Side-chain swaps in a minibinder against a Jatropha curcas pectinesterase inhibitor domain

A lone tyrosine stands out on the helical surface considered here, among isoleucines, serines and asparagines. It belongs to the target, a pectinesterase inhibitor domain-containing protein from Jatropha curcas, whose partner is a 71-residue minibinder. All structures and binding outcomes below come from computation, and none has been measured.

Target sequence: MEICSKVEHNAQFCINLLSSHPETKTMDLYGLAQMVIDTANTKLQEIIAITTSLDQSTKDHVLKARYSSCSIYFAIAVNAMQVSKTCVITKKFSNIDLSLTSAKINVVNCRDNRMGGGTIPPNLAQMIQEFDCICQTGEAITRRLHLKN

Starting binder: MIFSSERLRAVFENQPPEDLRNLAKFFAVILDDDDDPELKKLFRKFPEEDKENFRRMFEIILDVMEERAKQ

Predicted complex (target, then binder):
């Protein structure tokens, strides 16, 4: 609950995320970090799958250019999430905030960057917003882990 | 897939300076094998196309940052 106070505009998603996983009531910060990073990675794979499908089916050149630009952002985010997971597993907390922020920024830029133009479907935009909130939750947890180590 | 240098530059030229600085730090960490053997092991497992893309992204990010500093 107090972790979510650091998530300004998305605090309700943070609260809902932790509440939807009853096991979080008995987790330490290490366990919370693992759970949140795994949740973010799952959401990222869903976002990639939907964006790939849209890219393949869209005939609008403006939207197709946007989805193609998103593939660059997603390549960075996938590897940043793998780095984040590795840092939690190996307890190397000095790098994890950087990698998690990198994943967040790049996925959000797919939504917010005007490369290619057009408007992405509302459900994709919502999924990206959820990823953003999951990452912000993770940033709050990993920042506290970094301070303890 | 290998991304064209033209597309990579267009993407990074459109990013705010603080995002670019974050990415530069991130790529420096994952491409600098000497500081973290576990990250070195992770990077070795990436597909060769991903590794090539990341090296090129890092070079282009640094070029964009240098060009902005001249302006």
């Amino acid at each position: 609950m107090e972790i979510c106070s650091k998530v300004e505009h998305n605090a309700q998603f943070c609260i809902n995320l932790l509440s939807s996983h009853p096991e979080t009531k008995t987790m330490d910060l290490y366990g919370l970090a693992q759970m949140v990073i795994d949740t973010a990675n799952t959401k990222l794979q869903e976002i990639i799958a939907i964006t790939t499908s849209l890219d393949q089916s869209t005939k609008d050149h403006v939207l197709k250019a946007r989805y193609s630009s998103c593939s660059i952002y997603f390549a960075i985010a996938v590897n940043a999430m793998q780095v984040s997971k590795t840092c939690v597993i190996t307890k190397k907390f000095s790098n994890i905030d950087l990698s998690l922020t990198s994943a967040k920024i790049n996925v959000v830029n797919c939504r917010d960057n005007r490369m290619g133009g057009g408007t992405i479907p509302p459900n994709l935009a919502q999924m990206i917003q959820e990823f953003d909130c999951i990452c912000q939750t993770g940033e709050a947890i990993t920042r506290r882990l970094h301070l303890k180590n | 897939m290998i991304f064209s240098s033209e597309r990579l530059r267009a993407v990074f030229e459109n990013q705010p300076p603080e995002d670019l600085r974050n990415l530069a730090k991130f790529f420096a960490v994952i491409l600098d094998d000497d500081d973290d053997p576990e990250l070195k092991k992770l990077f070795r497992k990436f597909p060769e196309e991903d590794k090539e893309n990341f090296r090129r992204m890092f070079e282009i990010i640094l070029d964009v940052m240098e060009e902005r500093a001249k302006q």

The binder's first helix lies against target I72 and Y73, its second spans from I76 to I105, its third meets V83, and its fourth returns to I76. Every swap is made in the binder. Each variant is compared with the parent sequence, meaning the best design at that point.

1. F3→M replaces a ring near the binder's N-terminus that rests on target S71, I72 and A75. The variant is predicted to lose much affinity and is set aside. Of those partners methionine reaches only I72, which suggests that a flexible chain covers this patch less well than a broad ring.

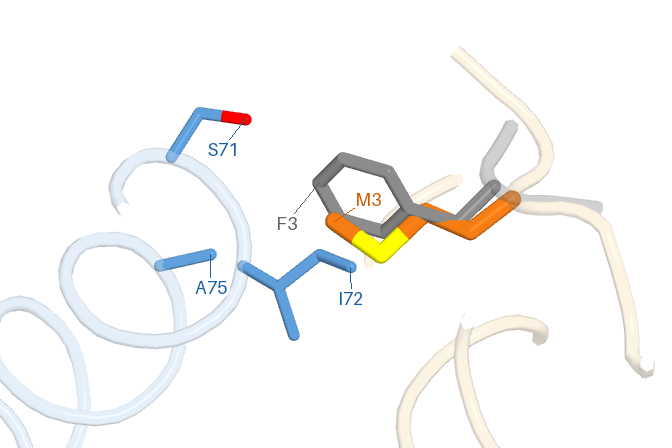
F3→M beside target S71, I72 and A75, with the old side chain gray, the new one orange and target residues blue. In every panel, a dashed line is a polar contact in that particular model; the text goes by what most predictions agree on, which may be fewer bonds.

2. N22→V and V29→Y alter helix 2, where asparagine hydrogen-bonds to target S102 and valine touches target N95. In the model, the pair is a gain for binding, and both swaps enter the parent sequence. V22 lies against target T101 and I105, while Y29 keeps N95 and adds C87. Broader nonpolar contact may outweigh the lost hydrogen bond, though neither swap can claim the credit alone.

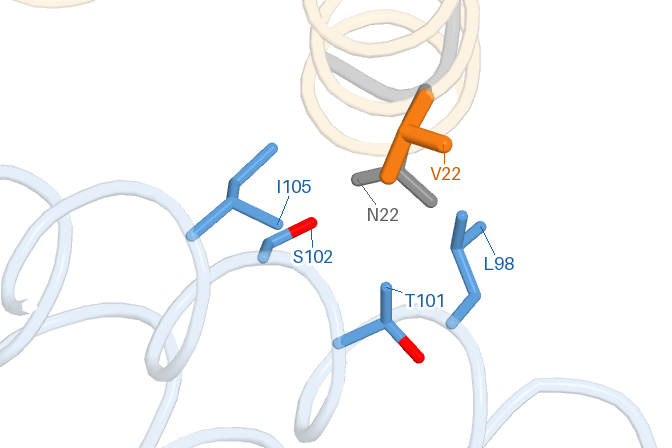
N22→V with target L98, T101, S102 and I105.

3. Q15→N, L23→Q and L39→N come together. Loop residue Q15 grazes target Y73, L23 lies on S102 and I105, and L39 on V83. One would expect this variant to bind about as tightly as the parent sequence, which stays. N15 hydrogen-bonds to target Y73 and Q23 to N106, but N39 nearly leaves V83. New polar bonds perhaps just offset lost packing.

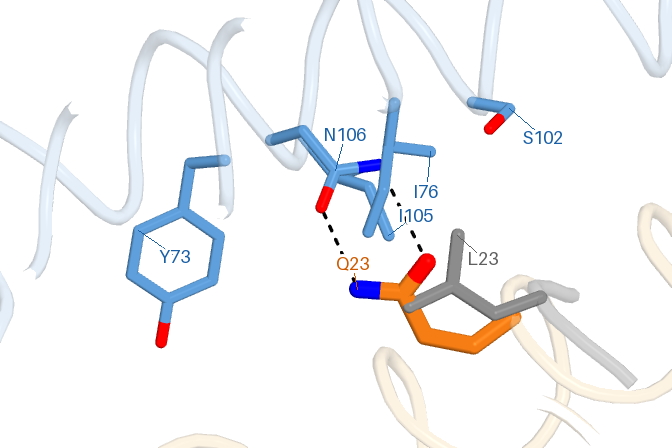
L23→Q with target Y73, I76, S102, I105 and N106.

4. A10→M, L23→F and F46→R change residues that respectively brush target M115, cover S102 and I105, and rest on N79 and Q82. The variant roughly keeps its predicted affinity and is not adopted. M10 settles on target M115, F23 meets I105 and N106, and R46 hydrogen-bonds to N79. These positions seem to accept alternative contacts without net profit.

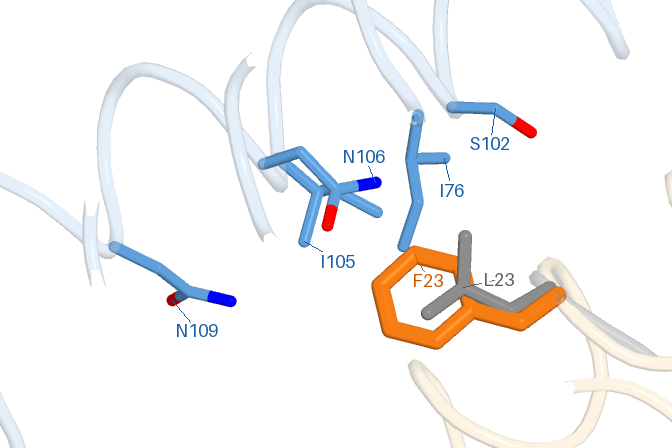
L23→F with target I76, S102, I105, N106 and N109.

5. N14→Q, Q15→K and F54→E follow. N14 touches target R114 and M115, Q15 skims Y73, N106 and N109, and F54 in helix 4 covers A75 and N79. The combination is a computed loss for binding and is dropped. Q14 retains only target M115, while K15 hydrogen-bonds to N106 and E54 to N79. Placing two charges at the interface may cost more in shed water than these bonds repay.

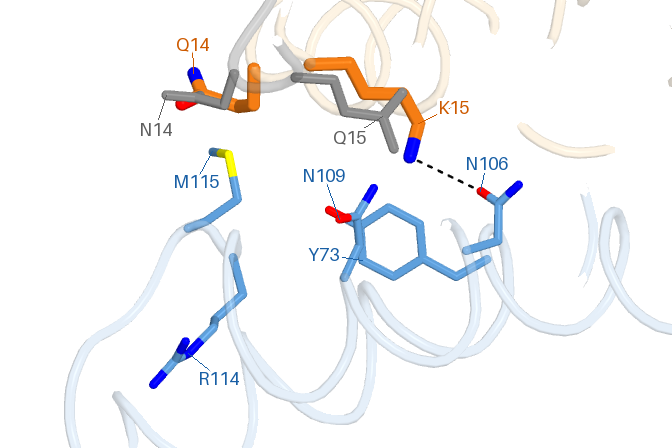
Q15→K and N14→Q with target Y73, N106, N109, R114 and M115.

6. P16→F and D36→L alter two loops, where proline touches target R114 and aspartate forms a salt bridge with target K92. One would expect far weaker binding, so the parent sequence stands. The model finds no reliable placement for the binder. Losing proline's rigidity or the charge pair could matter, but there are no contacts to inspect.

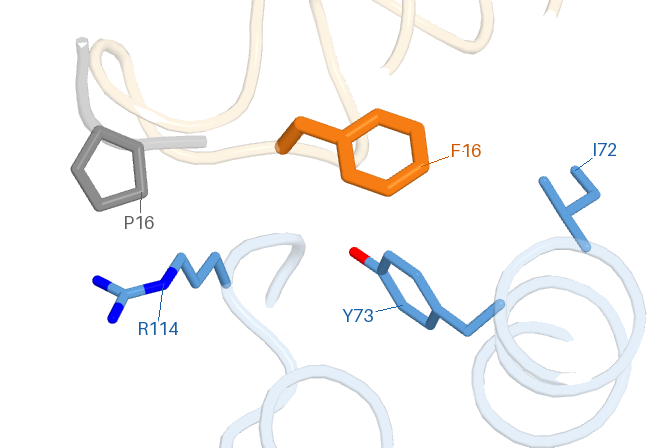
P16→F laid onto the earlier design's pose, with target I72, Y73 and R114.

7. K41→E reverses a charge on helix 3 that has no lasting contact with the target. The variant's modelled affinity is essentially unchanged, and the swap is not kept. E41 also stays clear of the interface. Binder E38 acquires a salt bridge to target K92, with no evident benefit.

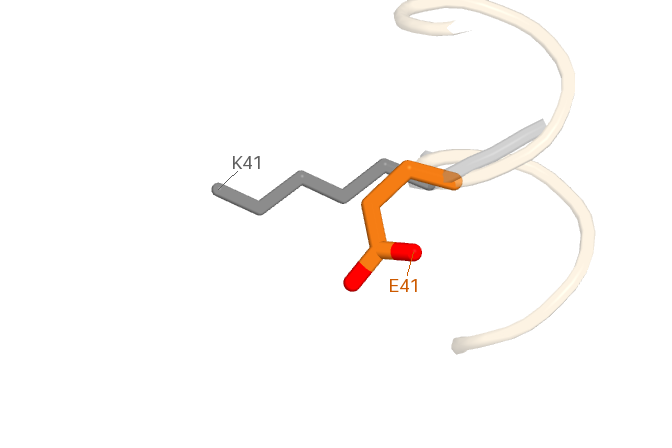
K41→E, with no target residue near enough to be drawn.

8. V11→Y and D19→F introduce rings where valine sits on target I72 and Y73, and aspartate on I105. The prediction is a large loss for binding, and both are discarded. The rings keep those partners, and Y11 adds hydrogen bonds to target N106 and N109. However, binder N14, L23 and F26 each lose a contact, so the added bulk may disturb the surrounding fit.

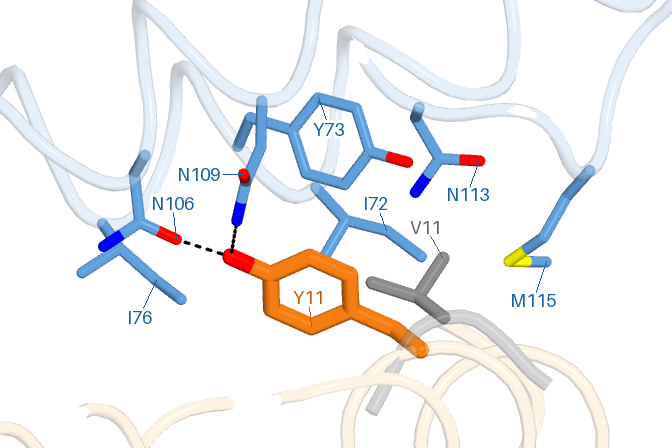
V11→Y with target I72, Y73, I76, N106, N109 and M115.

9. F26→I, Y29→E and E38→M are combined. F26 nestles among target N79, A80, V83, L98, S99 and S102, while Y29 touches C87 and N95, and E38 touches T90. This variant is expected to bind far more weakly than the parent sequence and goes no further. No dependable complex emerges. Removing the central F26 ring is a plausible cause, though it is not isolated.

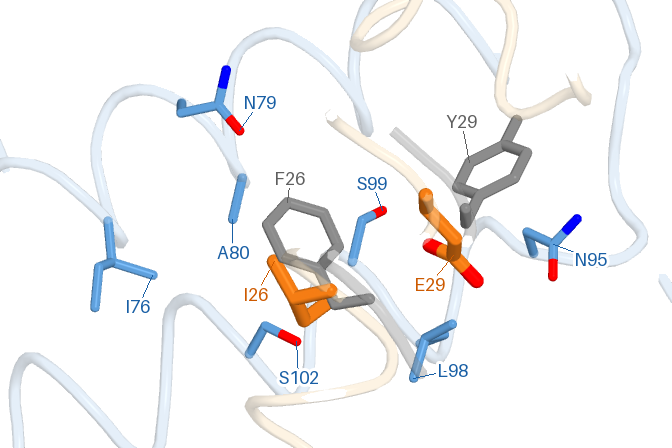
F26→I and Y29→E laid onto the earlier design's pose, with target I76, N79, A80, N95, L98, S99 and S102.

10. R7→Y, V22→W and L42→Q affect three helices. R7 hydrogen-bonds to the backbone of target S68 and leans on I72, V22 touches T101 and I105, and L42 covers Q82 and V83. The variant loses much of its predicted affinity and is rejected. Its position on the target is uncertain, so crowding by tryptophan and lost leucine packing remain guesses.

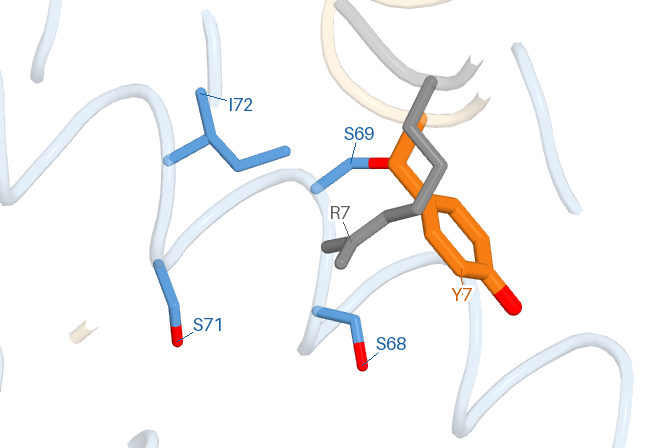
R7→Y with target S68, S69, S71 and I72.

11. R7→Y returns with F27→Y and D36→E. In the parent sequence, R7 holds target S68 and I72, F27 rests on I76, and D36 pairs with K92. By computation, the set is a heavy loss for binding and is not retained. Y7 hydrogen-bonds to the backbone of target S69 instead, Y27 stays on I76, and E36 loses K92. Both variants carrying Y7 fare badly, which casts suspicion on it without proving it responsible.

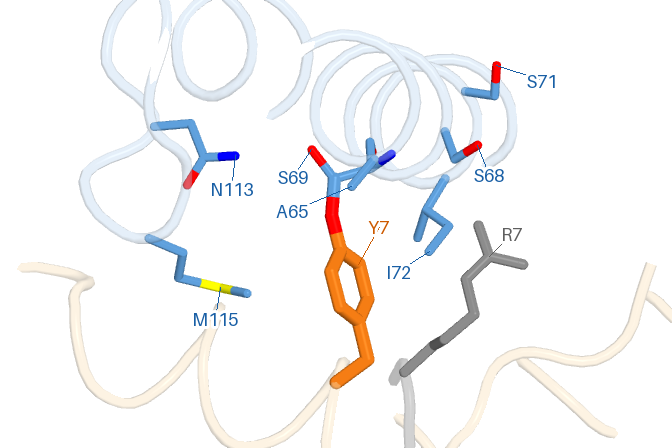
R7→Y with target S68, S69, I72 and M115.

12. D19→Q changes a helix 2 residue that lies against target I105. One would expect this variant to bind more tightly, and it becomes the parent sequence. Q19 keeps target I105 and adds a hydrogen bond to N109. The longer, neutral side chain probably suits a nonpolar neighbor while bringing its amide within reach of a polar one.

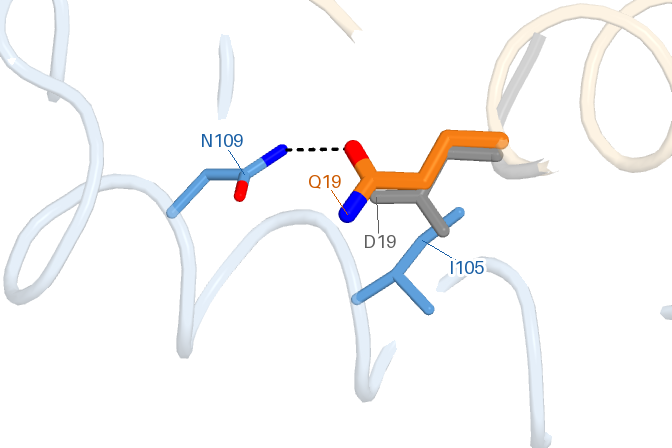
D19→Q with target I105 and N109.

13. Q19→S shortens the residue that bridges target I105 and N109, while F54→Y adds a hydroxyl to the ring on A75 and N79. The variant loses affinity in the model, so Q19 and F54 remain. Y54 hydrogen-bonds to the backbone of target A75, but S19 hardly reaches I105 and misses N109. The result is consistent with a need for length at position 19.

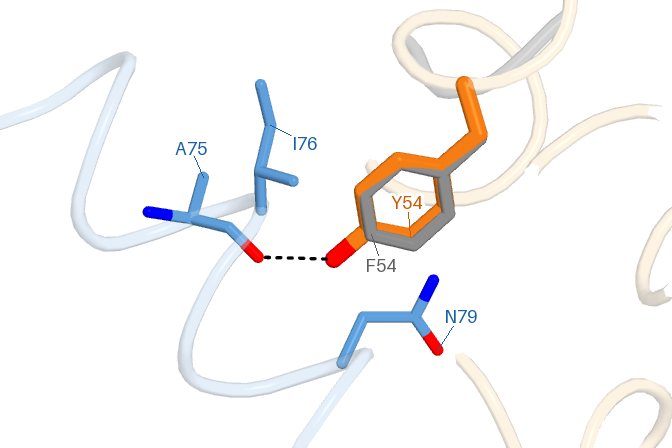
F54→Y with target A75, I76 and N79.

14. F3→L and D35→Q replace the ring on target S71, I72 and A75 and a loop residue that grazes K92. Together they are a large predicted loss for binding and are left behind. L3 only brushes target I72, and Q35 has no stable partner. Since methionine alone also fares poorly at position 3, the missing ring is the likelier cause.

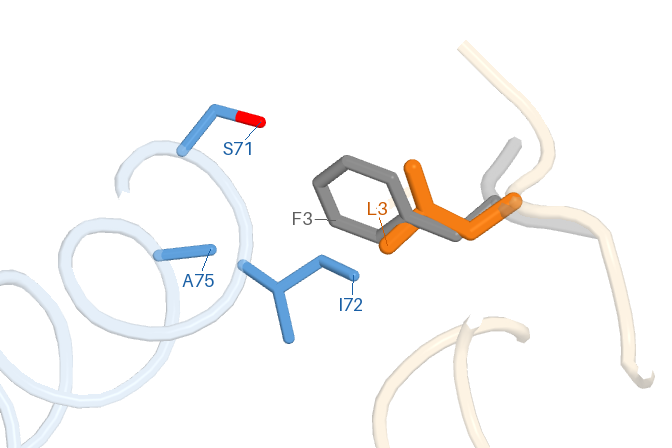
F3→L with target S71, I72 and A75.

15. V11→H and F54→A change residues touching target I72 and Y73, and A75 and N79, respectively. One would expect binding about as tight as that of the parent sequence, which is retained. H11 keeps both partners, whereas A54 withdraws from the target. The F54 ring thus appears dispensable, unless histidine compensates for it.

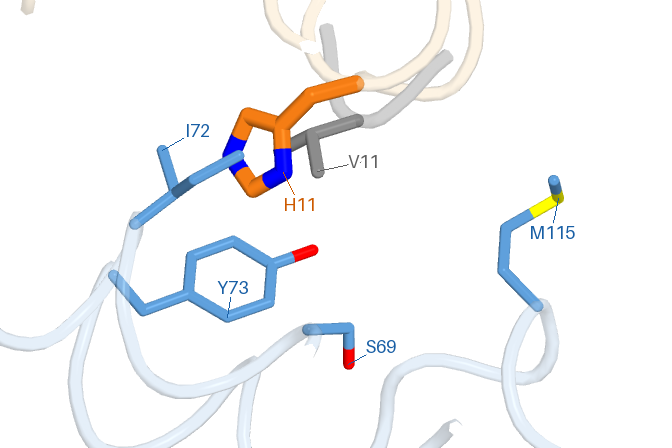
V11→H with target S69, I72, Y73 and M115.

16. V11→I, V22→H and D36→W enlarge three residues. V11 sits on target I72 and Y73, V22 on I105, and D36 just reaches K92. The variant is computed to lose affinity and is passed over. All three spread further, with H22 hydrogen-bonding to target S102 and the L98 backbone, and W36 covering T86, C87, T90 and K92. Binder L23, F26 and Y29 each lose a partner, hinting that helix 2 sits less well.

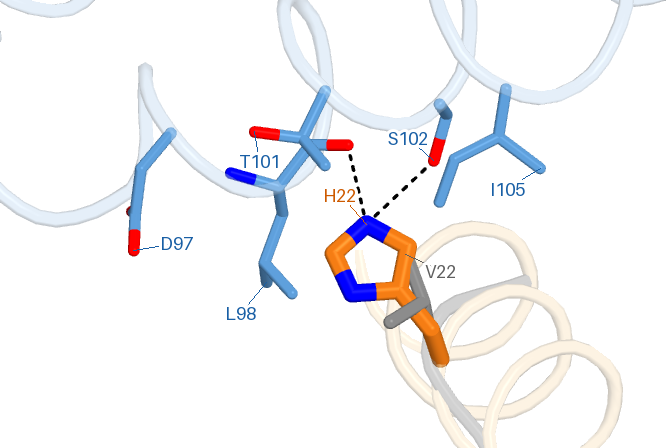
V22→H with target D97, L98, T101, S102 and I105.

17. N14→A, Q15→M and Y29→L are made together. N14 hydrogen-bonds to target N113 and touches M115, Q15 only skims Y73 and its neighbors, and Y29 meets C87 and N95. The model makes this a gain for binding, and all three join the parent sequence. A14 keeps target M115, M15 lies against Y73, and L29 touches N95 and L98, while binder L39 gains T86 and C87. Closer nonpolar packing probably helps, though the individual contributions are unknown.

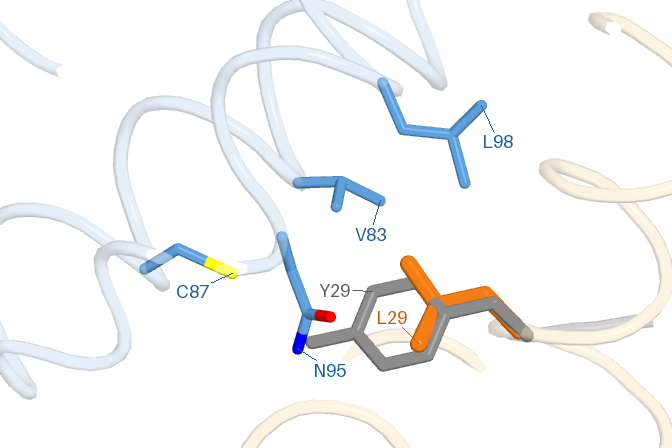
Y29→L with target V83, C87, N95 and L98.

18. F12→Y and M57→A alter two residues resting on target I76, and F26→L shrinks the ring lodged among target N79, A80, V83, L98, S99 and S102. One would expect much weaker binding, and none is kept. Y12 scarcely meets target I76, A57 leaves it, and L26 loses N79 and L98. Thinner packing at the center is the likely explanation.

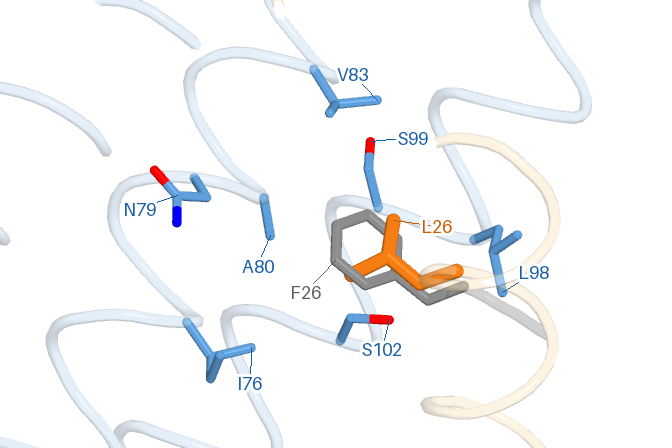
F26→L with target I76, N79, A80, V83, L98, S99 and S102.

19. M57→L changes only the helix 4 residue that touches target I76. The variant suffers a large drop in predicted affinity, so methionine stays. L57 makes no lasting target contact, and binder R7, A10 and F26 each lose an interaction. Methionine's longer, unbranched chain apparently reaches I76 where leucine cannot, and may help seat the whole binder.

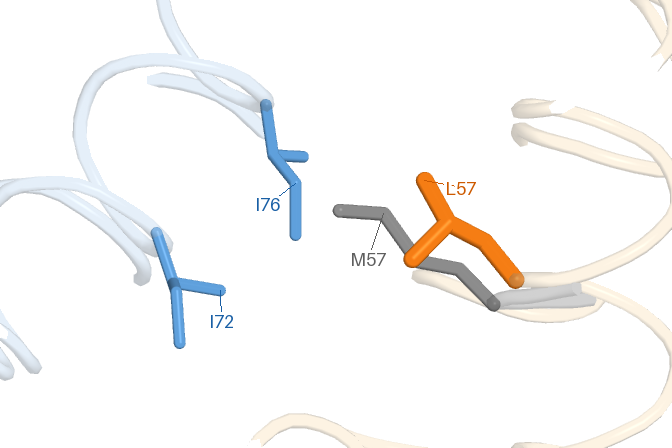
M57→L with target I72 and I76.

The best design is variant 17, which differs from the start by N14→A, Q15→M, D19→Q, N22→V and V29→L. Its interface is modelled with confidence, and it is predicted to bind far better than the starting binder.

Final binder: MIFSSERLRAVFEAMPPEQLRVLAKFFALILDDDDDPELKKLFRKFPEEDKENFRRMFEIILDVMEERAKQ

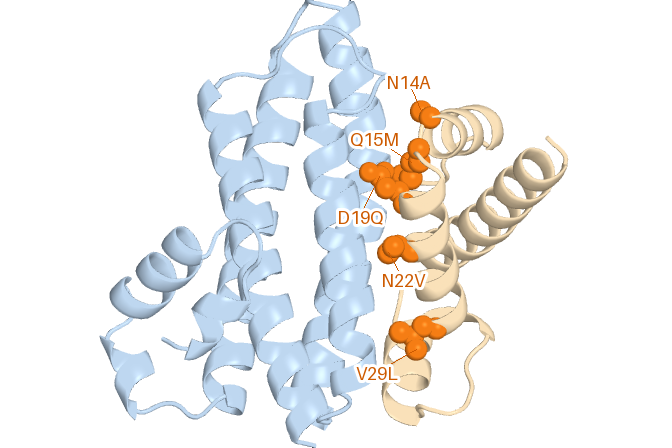
The final complex, with the target pale blue, the binder pale orange and side chains that differ from the start as orange spheres.

The predictions favor well-fitted nonpolar packing along this target's helices. Single swaps give the firmest guidance: the binder does best with phenylalanine at position 3 over target S71, I72 and A75, methionine at 57 against target I76, and glutamine at 19 spanning target I105 and N109. Combined swaps also support keeping binder F26 in its pocket, F12 and F27 on target I76, and R7 by target S68. They favor modest nonpolar side chains around the edge, namely binder A14 on target M115, M15 on Y73, V22 on T101 and I105, and L29 on N95 and L98.

Binder positions 10, 23, 41 and 46 appear more forgiving. The predictions argue against replacing the rings at 3 and 26 with aliphatic chains, shortening 19 or 57, or adding bulk simply to collect contacts. Extra hydrogen bonds seem to offer little when the neighboring packing is disturbed.